# Side-chain preferences of a minibinder against a DUF6378 protein

A tryptophan projects from one helix of the target, a bacterial DUF6378 domain-containing protein, amid a largely nonpolar surface bordered by charged residues. A 78-residue minibinder was varied against this site, each mutant being built from and compared with the best design so far, the incumbent. All structures and outcomes here came from prediction, and no affinity was measured.

Target sequence: MGKRLADEPIEEGQELISGDRHEEYGEAIQNMSDIVAGWNVIISIAMEKYGRLMPFHVCLMMDWLKTCRACRTPDKKDSYSDKVGYAGLAYECAIKGTTQPK

Starting binder: QKLAEAFKSKTPPGNRSKLIKIILGDDEDDDDDDPDFDFDFIDDIADLFNLFLKALKKEGEDYSDFAENLMEVAIELA

Computed backbone of the complex, before any changes:
């Protein structure tokens, strides 16, 4: 029930990061694989439909980053208030980018 | 390495620092530095991300490598 083969690269990355900053960035590194997974989904949809990331996709990527943070640290209010801000900005970006007069 | 140099040269210093803090979680250590979400910041980030994606495509790489490469750059510059 111990470690799986997929865990070895993560442990090596943590061991390579040492010093006082190691403790602050260790959690960020573990959260990064979750962030990457969701960002790849958003990028895939953006490239398929638009051939590029639109500003509103970036807002949704930042929203996802805060979702990942909230899942691990649910009592941090800033994660939730940031999500509300990014969601509102995403809609404003989408309207601006798709409804501009010619 | 190209991605790190593009990050430095194409992103305004303030927006670069803000994005790195968001990615690594350092923005939650400063109560006064909560992101003011504005259109200009998002536009700059979109330009940067699309530059990275265009560079990956030109090199023949998969866009699925974008997020990993961006996170490596964020760690390097932090």
């Amino acid at each position: 029930m111990g470690k799986r083969l997929a865990d070895e690269p993560i442990e090596e990355g943590q061991e390579l990061i040492s010093g006082d900053r190691h403790e602050e960035y260790g959690e960020a590194i573990q959260n990064m694989s979750d962030i990457v997974a969701g960002w790849n989904v958003i990028i895939s949809i953006a490239m398929e439909k638009y051939g590029r990331l639109m500003p509103f996709h970036v807002c949704l990527m930042m929203d996802w980053l805060k979702t990942c943070r909230a899942c691990r640290t649910p009592d941090k209010k800033d994660s939730y208030s940031d999500k509300v801000g990014y969601a509102g900005l995403a809609y404003e970006c989408a309207i601006k980018g798709t409804t501009q007069p010619k | 390495q190209k991605l790190a140099e593009a990050f430095k040269s194409k992103t305004p210093p303030g927006n670069r620092s803000k994005l790195i803090k968001i990615i690594l979680g350092d923005d939650e250590d400063d109560d006064d530095d909560d992101p003011d979400f504005d259109f200009d910041f998002i536009d700059d980030i979109a330009d940067l991300f699309n530059l990275f994606l265009k560079a990956l495509k030109k090199e023949g790489e998969d866009y699925s490598d974008f997020a990993e490469n961006l996170m490596e750059v964020a760690i390097e510059l932090a």

In the starting model, the binder's second helix lay against target Tyr25, Met62 and Leu65, and the following acidic loop met target Lys66 and Lys76. Its third helix ran past target Val58, and its fourth crossed the helix bearing the tryptophan, Trp39. All mutations below are in the binder.

## 1. Tyr63Ile

Tyr63Ile left the modelled interface essentially unchanged. The tyrosine, in the fourth helix, had rested against target Ile43 and Ser44, whereas isoleucine only grazed Ile43 and Met47. The ring therefore seemed dispensable, but the incumbent was retained.

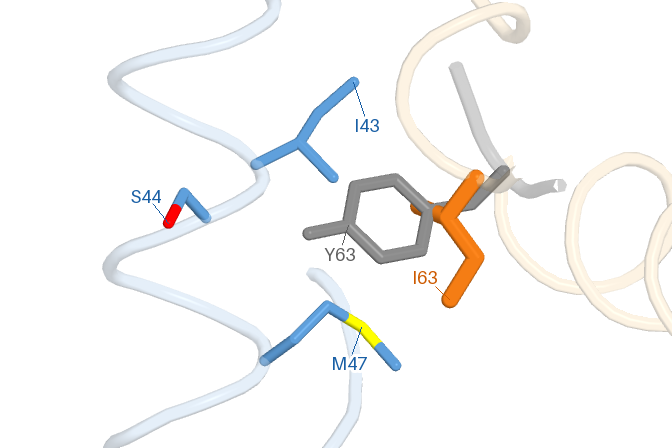
Tyr63Ile near target Ile43, Ser44 and Met47, with the old side chain gray, the new one orange and target residues blue. Dashes in these pictures mark polar contacts in a single prediction; the description keeps to bonds found in a majority of the models.

## 2. Ile23Tyr, Ala67Pro and Ala78Leu

With Ile23Tyr, Ala67Pro and Ala78Leu, the modelled interface deteriorated. Tyr23 reached target Met32 and Trp39, but the backbone hydrogen bonds from binder positions 22 and 23 to target Arg69 disappeared. Pro67 kept alanine's contacts, though proline may have distorted the fourth helix, whose Leu70 left target Trp39. The terminal leucine found no stable partner.

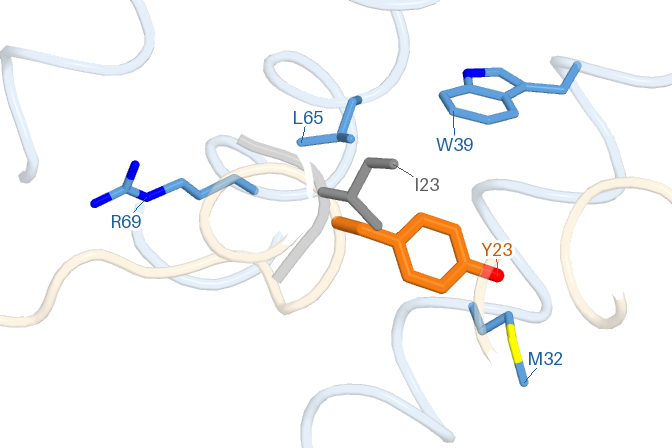
Ile23Tyr with target Met32, Trp39, Leu65 and Arg69.

## 3. Phe39Ser, Asn50Trp and Ala67Trp

Phe39Ser, Asn50Trp and Ala67Trp were together computed to be strongly unfavorable, and the binder could not be placed reliably. Phe39 had covered target Leu89, Glu92, Cys93 and Lys96, while Asn50 had hydrogen-bonded to the backbone of target Leu53. A tryptophan at 67 may also have crowded target Val36 and Trp39, but the causes could not be separated.

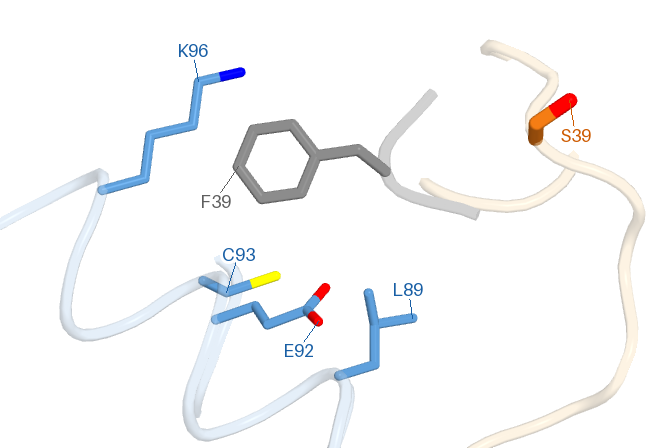
Phe39Ser, laid onto the earlier pose, with target Leu89, Glu92, Cys93 and Lys96.

## 4. Ile23Met

Ile23Met made no appreciable difference to the modelled interface, and the incumbent stood. The backbone hydrogen bond to target Arg69 gave way to glancing contacts with target Ala28, Leu65 and Arg69, suggesting that this second-helix position could accept a flexible nonpolar chain.

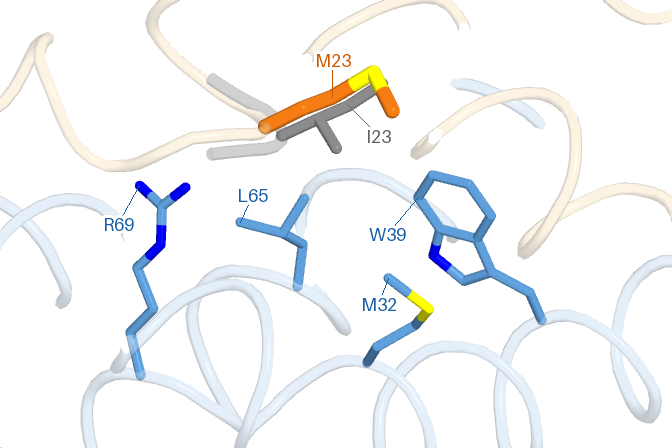
Ile23Met with target Met32, Trp39, Leu65 and Arg69.

## 5. Phe37Asn, Phe39Ile and Ala67Gly

Combining Phe37Asn, Phe39Ile and Ala67Gly improved the modelled interface, giving a new incumbent. All three side chains shrank: loop residue 37 left target Asp82, Gly85 and Tyr86, Ile39 kept only target Glu92 and Lys96, and Gly67 merely brushed the target. However, binder Phe66 gained target Trp39, and binder Met71 gained target Ala28 and Ile29. Removing the methyl at 67 may have let the fourth helix reseat, although no mutant isolated this.

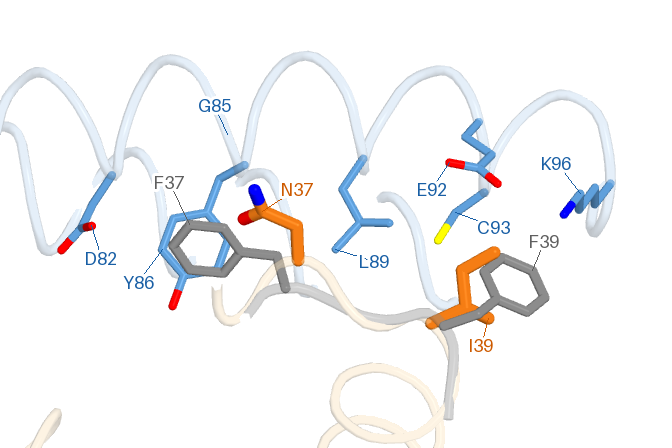
Phe39Ile and Phe37Asn with target Asp82, Tyr86, Leu89, Glu92 and Lys96.

## 6. Glu28Asp, Ile42Thr and Leu70Gly

The modelled interface deteriorated sharply under Glu28Asp, Ile42Thr and Leu70Gly. Asp28 preserved the salt bridge to target Lys76, making the other mutations likelier causes. Thr42 brought a hydroxyl among target Pro55, Val58 and Cys59 and lost Leu89, while Gly70 had no side chain to lay against target Trp39.

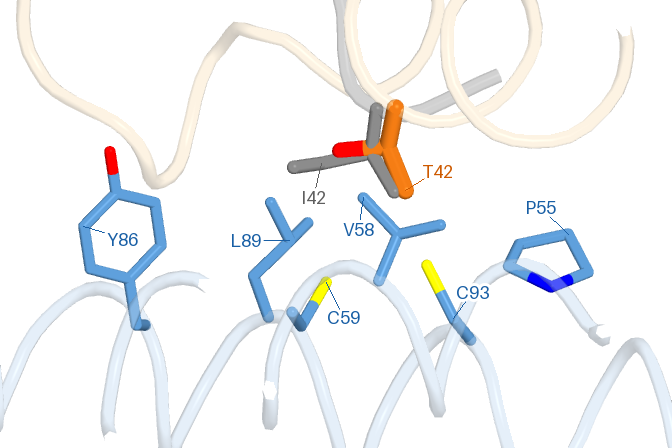
Ile42Thr with target Pro55, Val58, Cys59 and Leu89.

## 7. Asp36Pro

Asp36Pro was computed to be favorable and was carried forward. Neither residue made lasting contact with the target, but neighboring binder Asn37 now lay against target Tyr86 and hydrogen-bonded to it. Proline restricts the backbone, and plausibly held the loop in a shape suited to that contact.

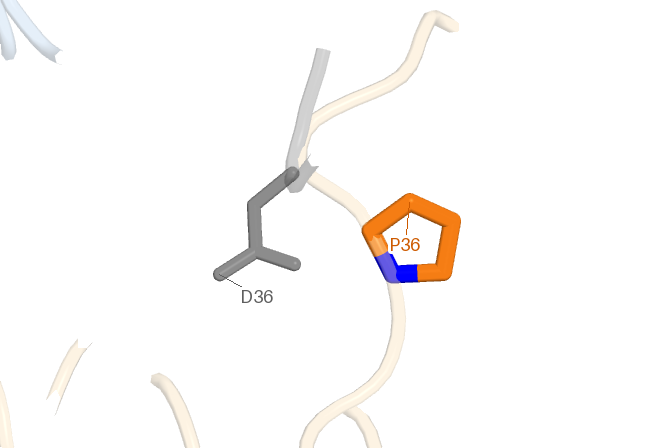
Asp36Pro, with no target residue close enough to be drawn.

## 8. Asn37Leu, Asp38Ser and Ile75Lys

Asn37Leu, Asp38Ser and Ile75Lys were computed to be unfavorable as a set. Leu37 touched target Tyr86 and Leu89 but could not supply asparagine's hydrogen bond, and position 38 stayed marginal. In the fourth helix, the charged Lys75 gave up isoleucine's nonpolar contacts with target Tyr25 and Ile29.

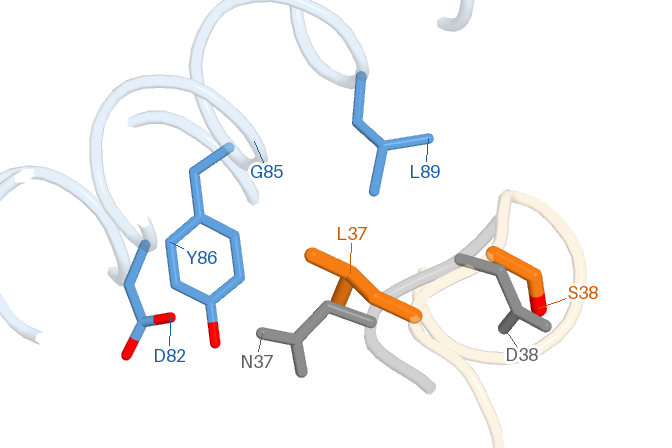
Asn37Leu and Asp38Ser with target Asp82, Gly85, Tyr86 and Leu89.

## 9. Asp27Trp

Asp27Trp caused the modelled interface to deteriorate. The loop aspartate had formed a salt bridge with target Arg69 and a backbone hydrogen bond to target Lys76. Tryptophan lay against target Leu65 and Arg69, with a backbone bond to the latter, but binder Ile22 lost its own bond to Arg69 and binder Asn37 left target Tyr86. Bulk apparently compensated poorly for charge pairing.

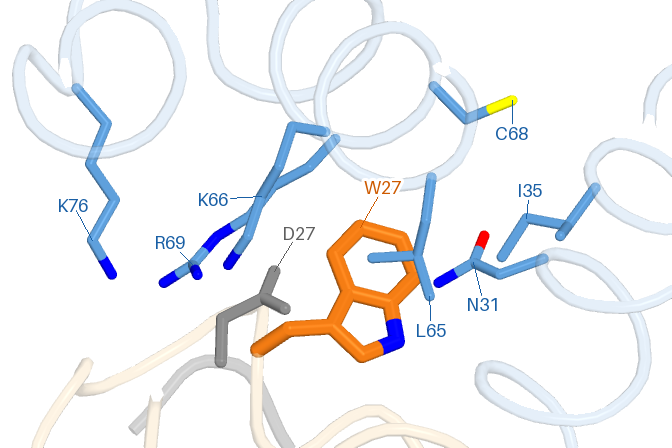
Asp27Trp with target Leu65, Lys66, Arg69 and Lys76.

## 10. Asn37Leu, Phe49Met and Tyr63Thr

For Asn37Leu, Phe49Met and Tyr63Thr, the computed effect was unfavorable. In the third helix, Phe49 had spanned target Trp39, Leu53, Met61 and Met62. Methionine gained Val58 but lost Trp39 and Met62, perhaps for want of a broad ring. Leu37 again forfeited its hydrogen bond, and Thr63 only skimmed target Asn40 and Ile43.

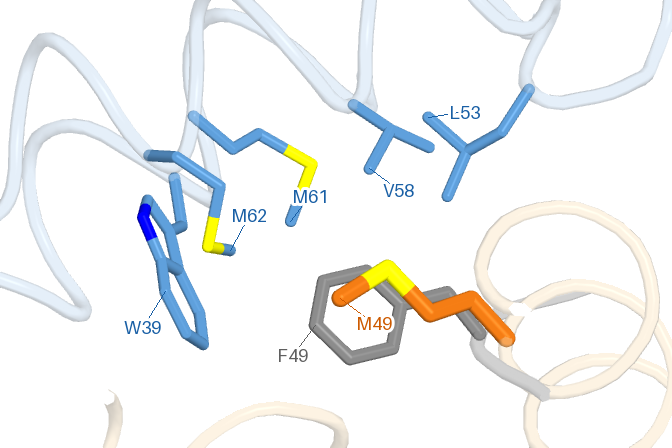
Phe49Met with target Trp39, Leu53, Val58, Met61 and Met62.

## 11. Asp27Glu, Leu53Ile and Gly67Ser

After Asp27Glu, Leu53Ile and Gly67Ser, the modelled interface deteriorated despite new polar contacts. Glu27 paired with target Lys66 as well as Arg69, but approached the like-charged target Asp82. Binder Ile53 lost target Ile43. Ser67 hydrogen-bonded to target Asn40 and met target Trp39, which binder Phe49 no longer reached.

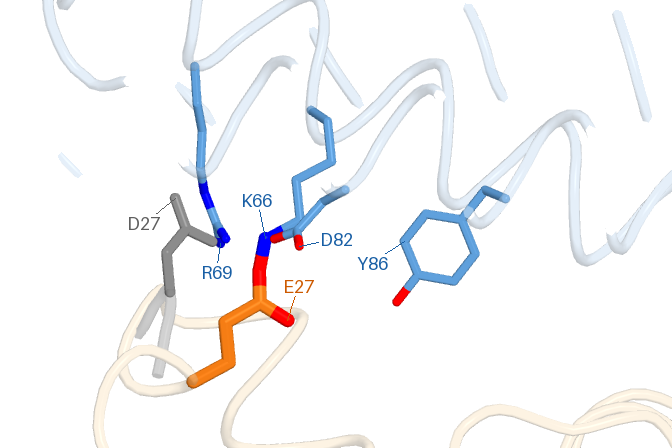
Asp27Glu, with the old binder laid onto the new pose, near target Lys66, Arg69 and Asp82.

## 12. Leu24Gly, Asp30Asn and Asn37Tyr

Leu24Gly, Asp30Asn and Asn37Tyr proved highly unfavorable in the computation. Glycine removed the second helix's contact with target Tyr25 and may have loosened that helix. Tyr37 stayed against target Tyr86 without a hydrogen bond. Asn30 eliminated a like-charge approach to target Asp78, but any benefit was outweighed.

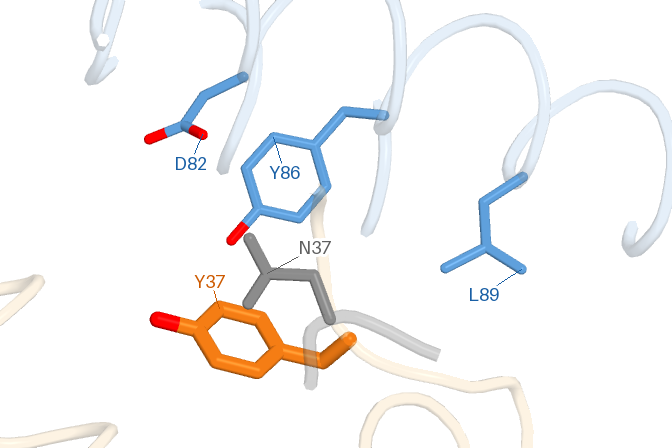
Asn37Tyr with target Asp82, Tyr86 and Leu89.

## 13. Phe49Arg

Phe49Arg alone made the modelled interface deteriorate severely, leaving no dependable placement for the binder. The ring had sat among target Trp39, Leu53, Met61 and Met62. These nonpolar residues offer no countercharge, so burying an arginine there was probably too costly.

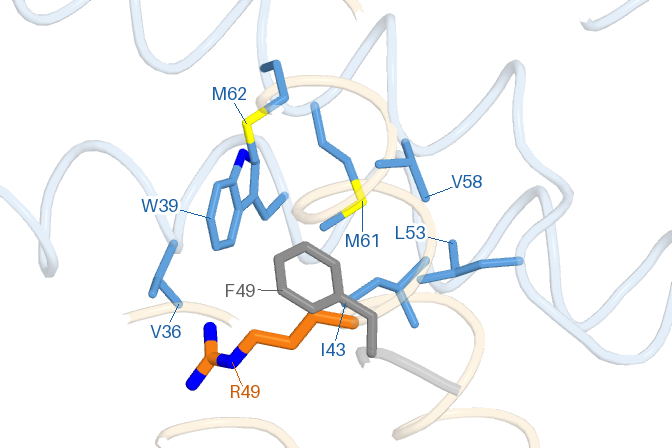
Phe49Arg, laid onto the earlier pose, with target Trp39, Leu53, Val58, Met61 and Met62.

## 14. Ile22Leu, Asp47Pro and Phe49Ile

A large deterioration of the modelled interface followed Ile22Leu, Asp47Pro and Phe49Ile. Ile49 reached only target Leu53 and Val58, suggesting that hydrophobicity alone could not replace the ring. Leu22 kept its backbone bond to target Arg69 but lost Leu65. Pro47, although clear of the target, may have disrupted the third helix.

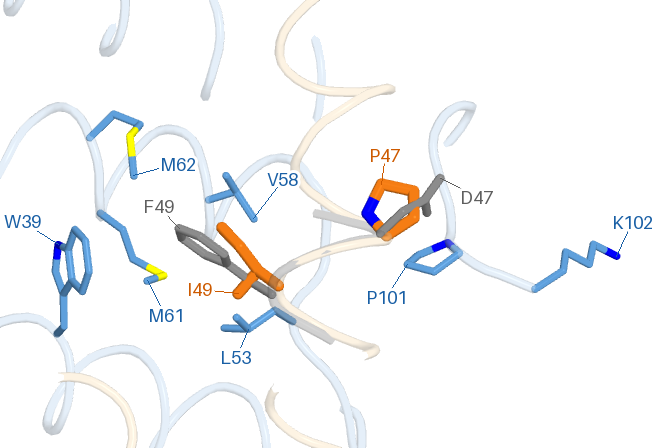
Phe49Ile and Asp47Pro with target Trp39, Leu53, Val58, Met61 and Met62.

## 15. Leu24Asn, Asp29Glu and Gly67Leu

Leu24Asn, Asp29Glu and Gly67Leu were computed to be markedly unfavorable. Asn24 lost target Tyr25, and position 29 remained uninvolved. Leu67 contacted target Met32, Ile35, Val36 and Trp39, yet binder Leu70 lost Trp39 and binder Met71 lost target Ala28 and Ile29. The larger side chain seemed to displace the rest of its helix.

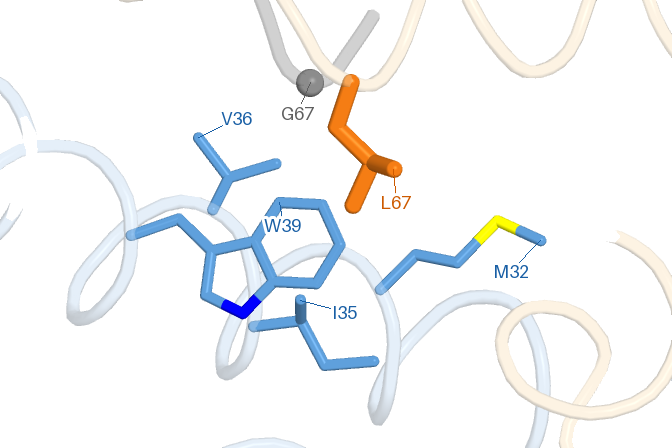
Gly67Leu with target Met32, Ile35, Val36 and Trp39.

## 16. Ala46Ser, Lys54Asp and Met71Leu

With Ala46Ser, Lys54Asp and Met71Leu, the modelled interface improved, and this mutant became the incumbent. The contacts offered little explanation. Leu71 met the same target Ala28, Ile29 and Met32 as methionine had, Ser46 added only a slight touch on target Met54, and position 54 of the binder still had no lasting partner.

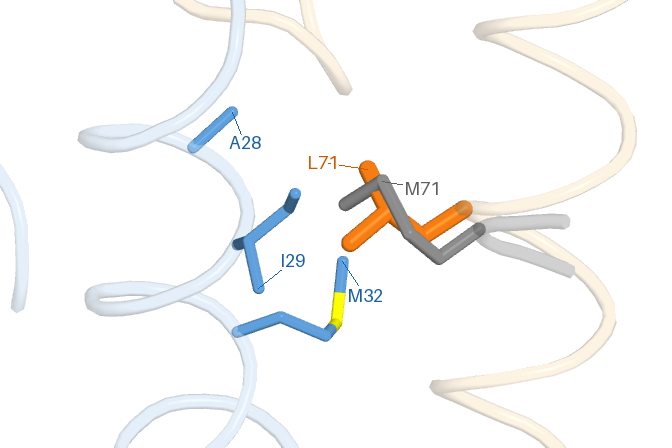
Met71Leu with target Ala28, Ile29 and Met32.

## 17. Ile22Glu, Asn50Leu and Ala78Arg

Ile22Glu, Asn50Leu and Ala78Arg were computed to be very unfavorable, and no trustworthy arrangement emerged. Glutamate introduced charge where isoleucine had rested on target Met62 and Leu65, and leucine could not reproduce Asn50's hydrogen bond to the target Leu53 backbone. Either might have been responsible, whereas Ala78 had been peripheral.

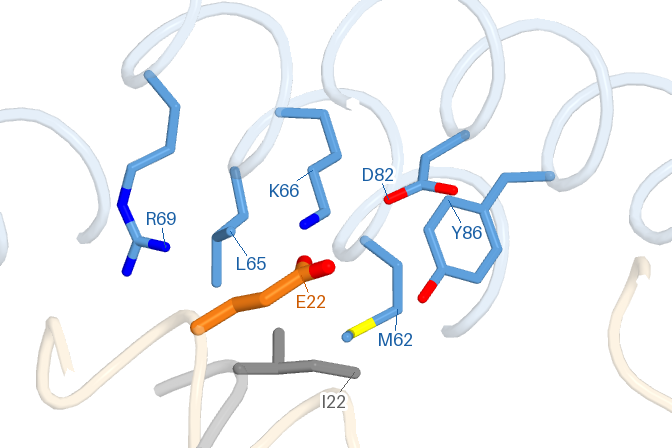
Ile22Glu, laid onto the earlier pose, with target Met62, Leu65, Lys66 and Arg69.

## 18. Asp31Asn, Ile42Val and Ile45Leu

The modelled interface deteriorated with Asp31Asn, Ile42Val and Ile45Leu. Position 31 stayed out of contact, and Leu45 retained target Val58 and Met62. The shorter Val42 lost target Val58 and Tyr86, suggesting that, like threonine, it underfilled the site. Binder Phe49 also slipped off target Trp39.

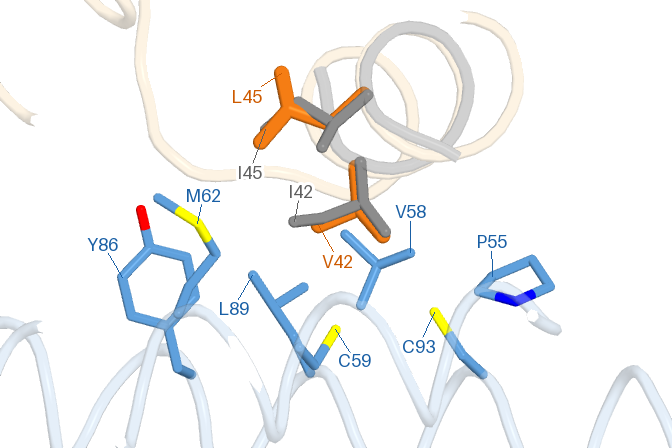
Ile42Val and Ile45Leu with target Pro55, Val58, Cys59, Met62 and Tyr86.

## What the predictions favor

The best design was mutant 16, carrying Asp36Pro, Phe37Asn, Phe39Ile, Ala46Ser, Lys54Asp, Ala67Gly and Met71Leu. Its interface was confidently predicted and was computed to be far more favorable than the starting one.

Final binder: QKLAEAFKSKTPPGNRSKLIKIILGDDEDDDDDDPPNDIDFIDDISDLFNLFLDALKKEGEDYSDFGENLLEVAIELA

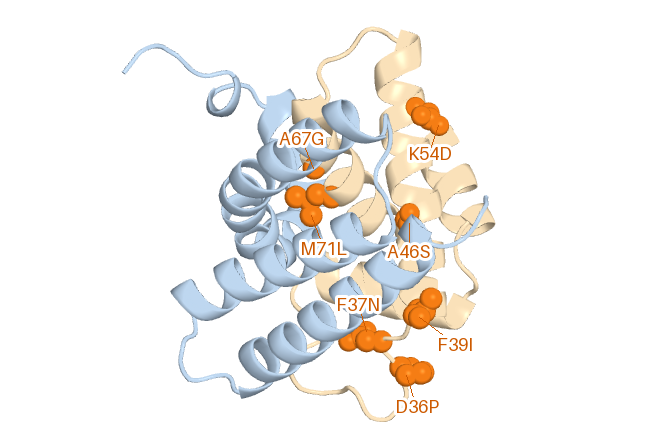
The final complex, with the target pale blue, the binder pale orange and side chains differing from the start as orange spheres.

The predictions favored a nonpolar core around target Trp39, contacted by binder Phe49, Phe66 and Leu70. Position 49 appeared to need its aromatic ring. Around this core, the favored binder placed Ile42 and Ile45 against target Val58, Ile22 against target Met62 and Leu65, Leu24 and Ile75 against target Tyr25, and Leu71 against target Ala28, Ile29 and Met32. Glycine seemed best at 67, while positions 23 and 63 each tolerated an alternative nonpolar residue.

At the margins, the models favored binder Asp27 near target Lys66 and Arg69, and Asn50 bonded to the target Leu53 backbone. They also favored Pro36 before Asn37, which stayed against target Tyr86, although its hydrogen bond was absent from the final model.

Since most mutations came in groups, the clearest warnings are against arginine at 49 and tryptophan at 27. More tentatively, the predictions argue against bulk at 67, smaller side chains at 24, 42 or 70, charge at 22 or 75, and proline within the contacting helices.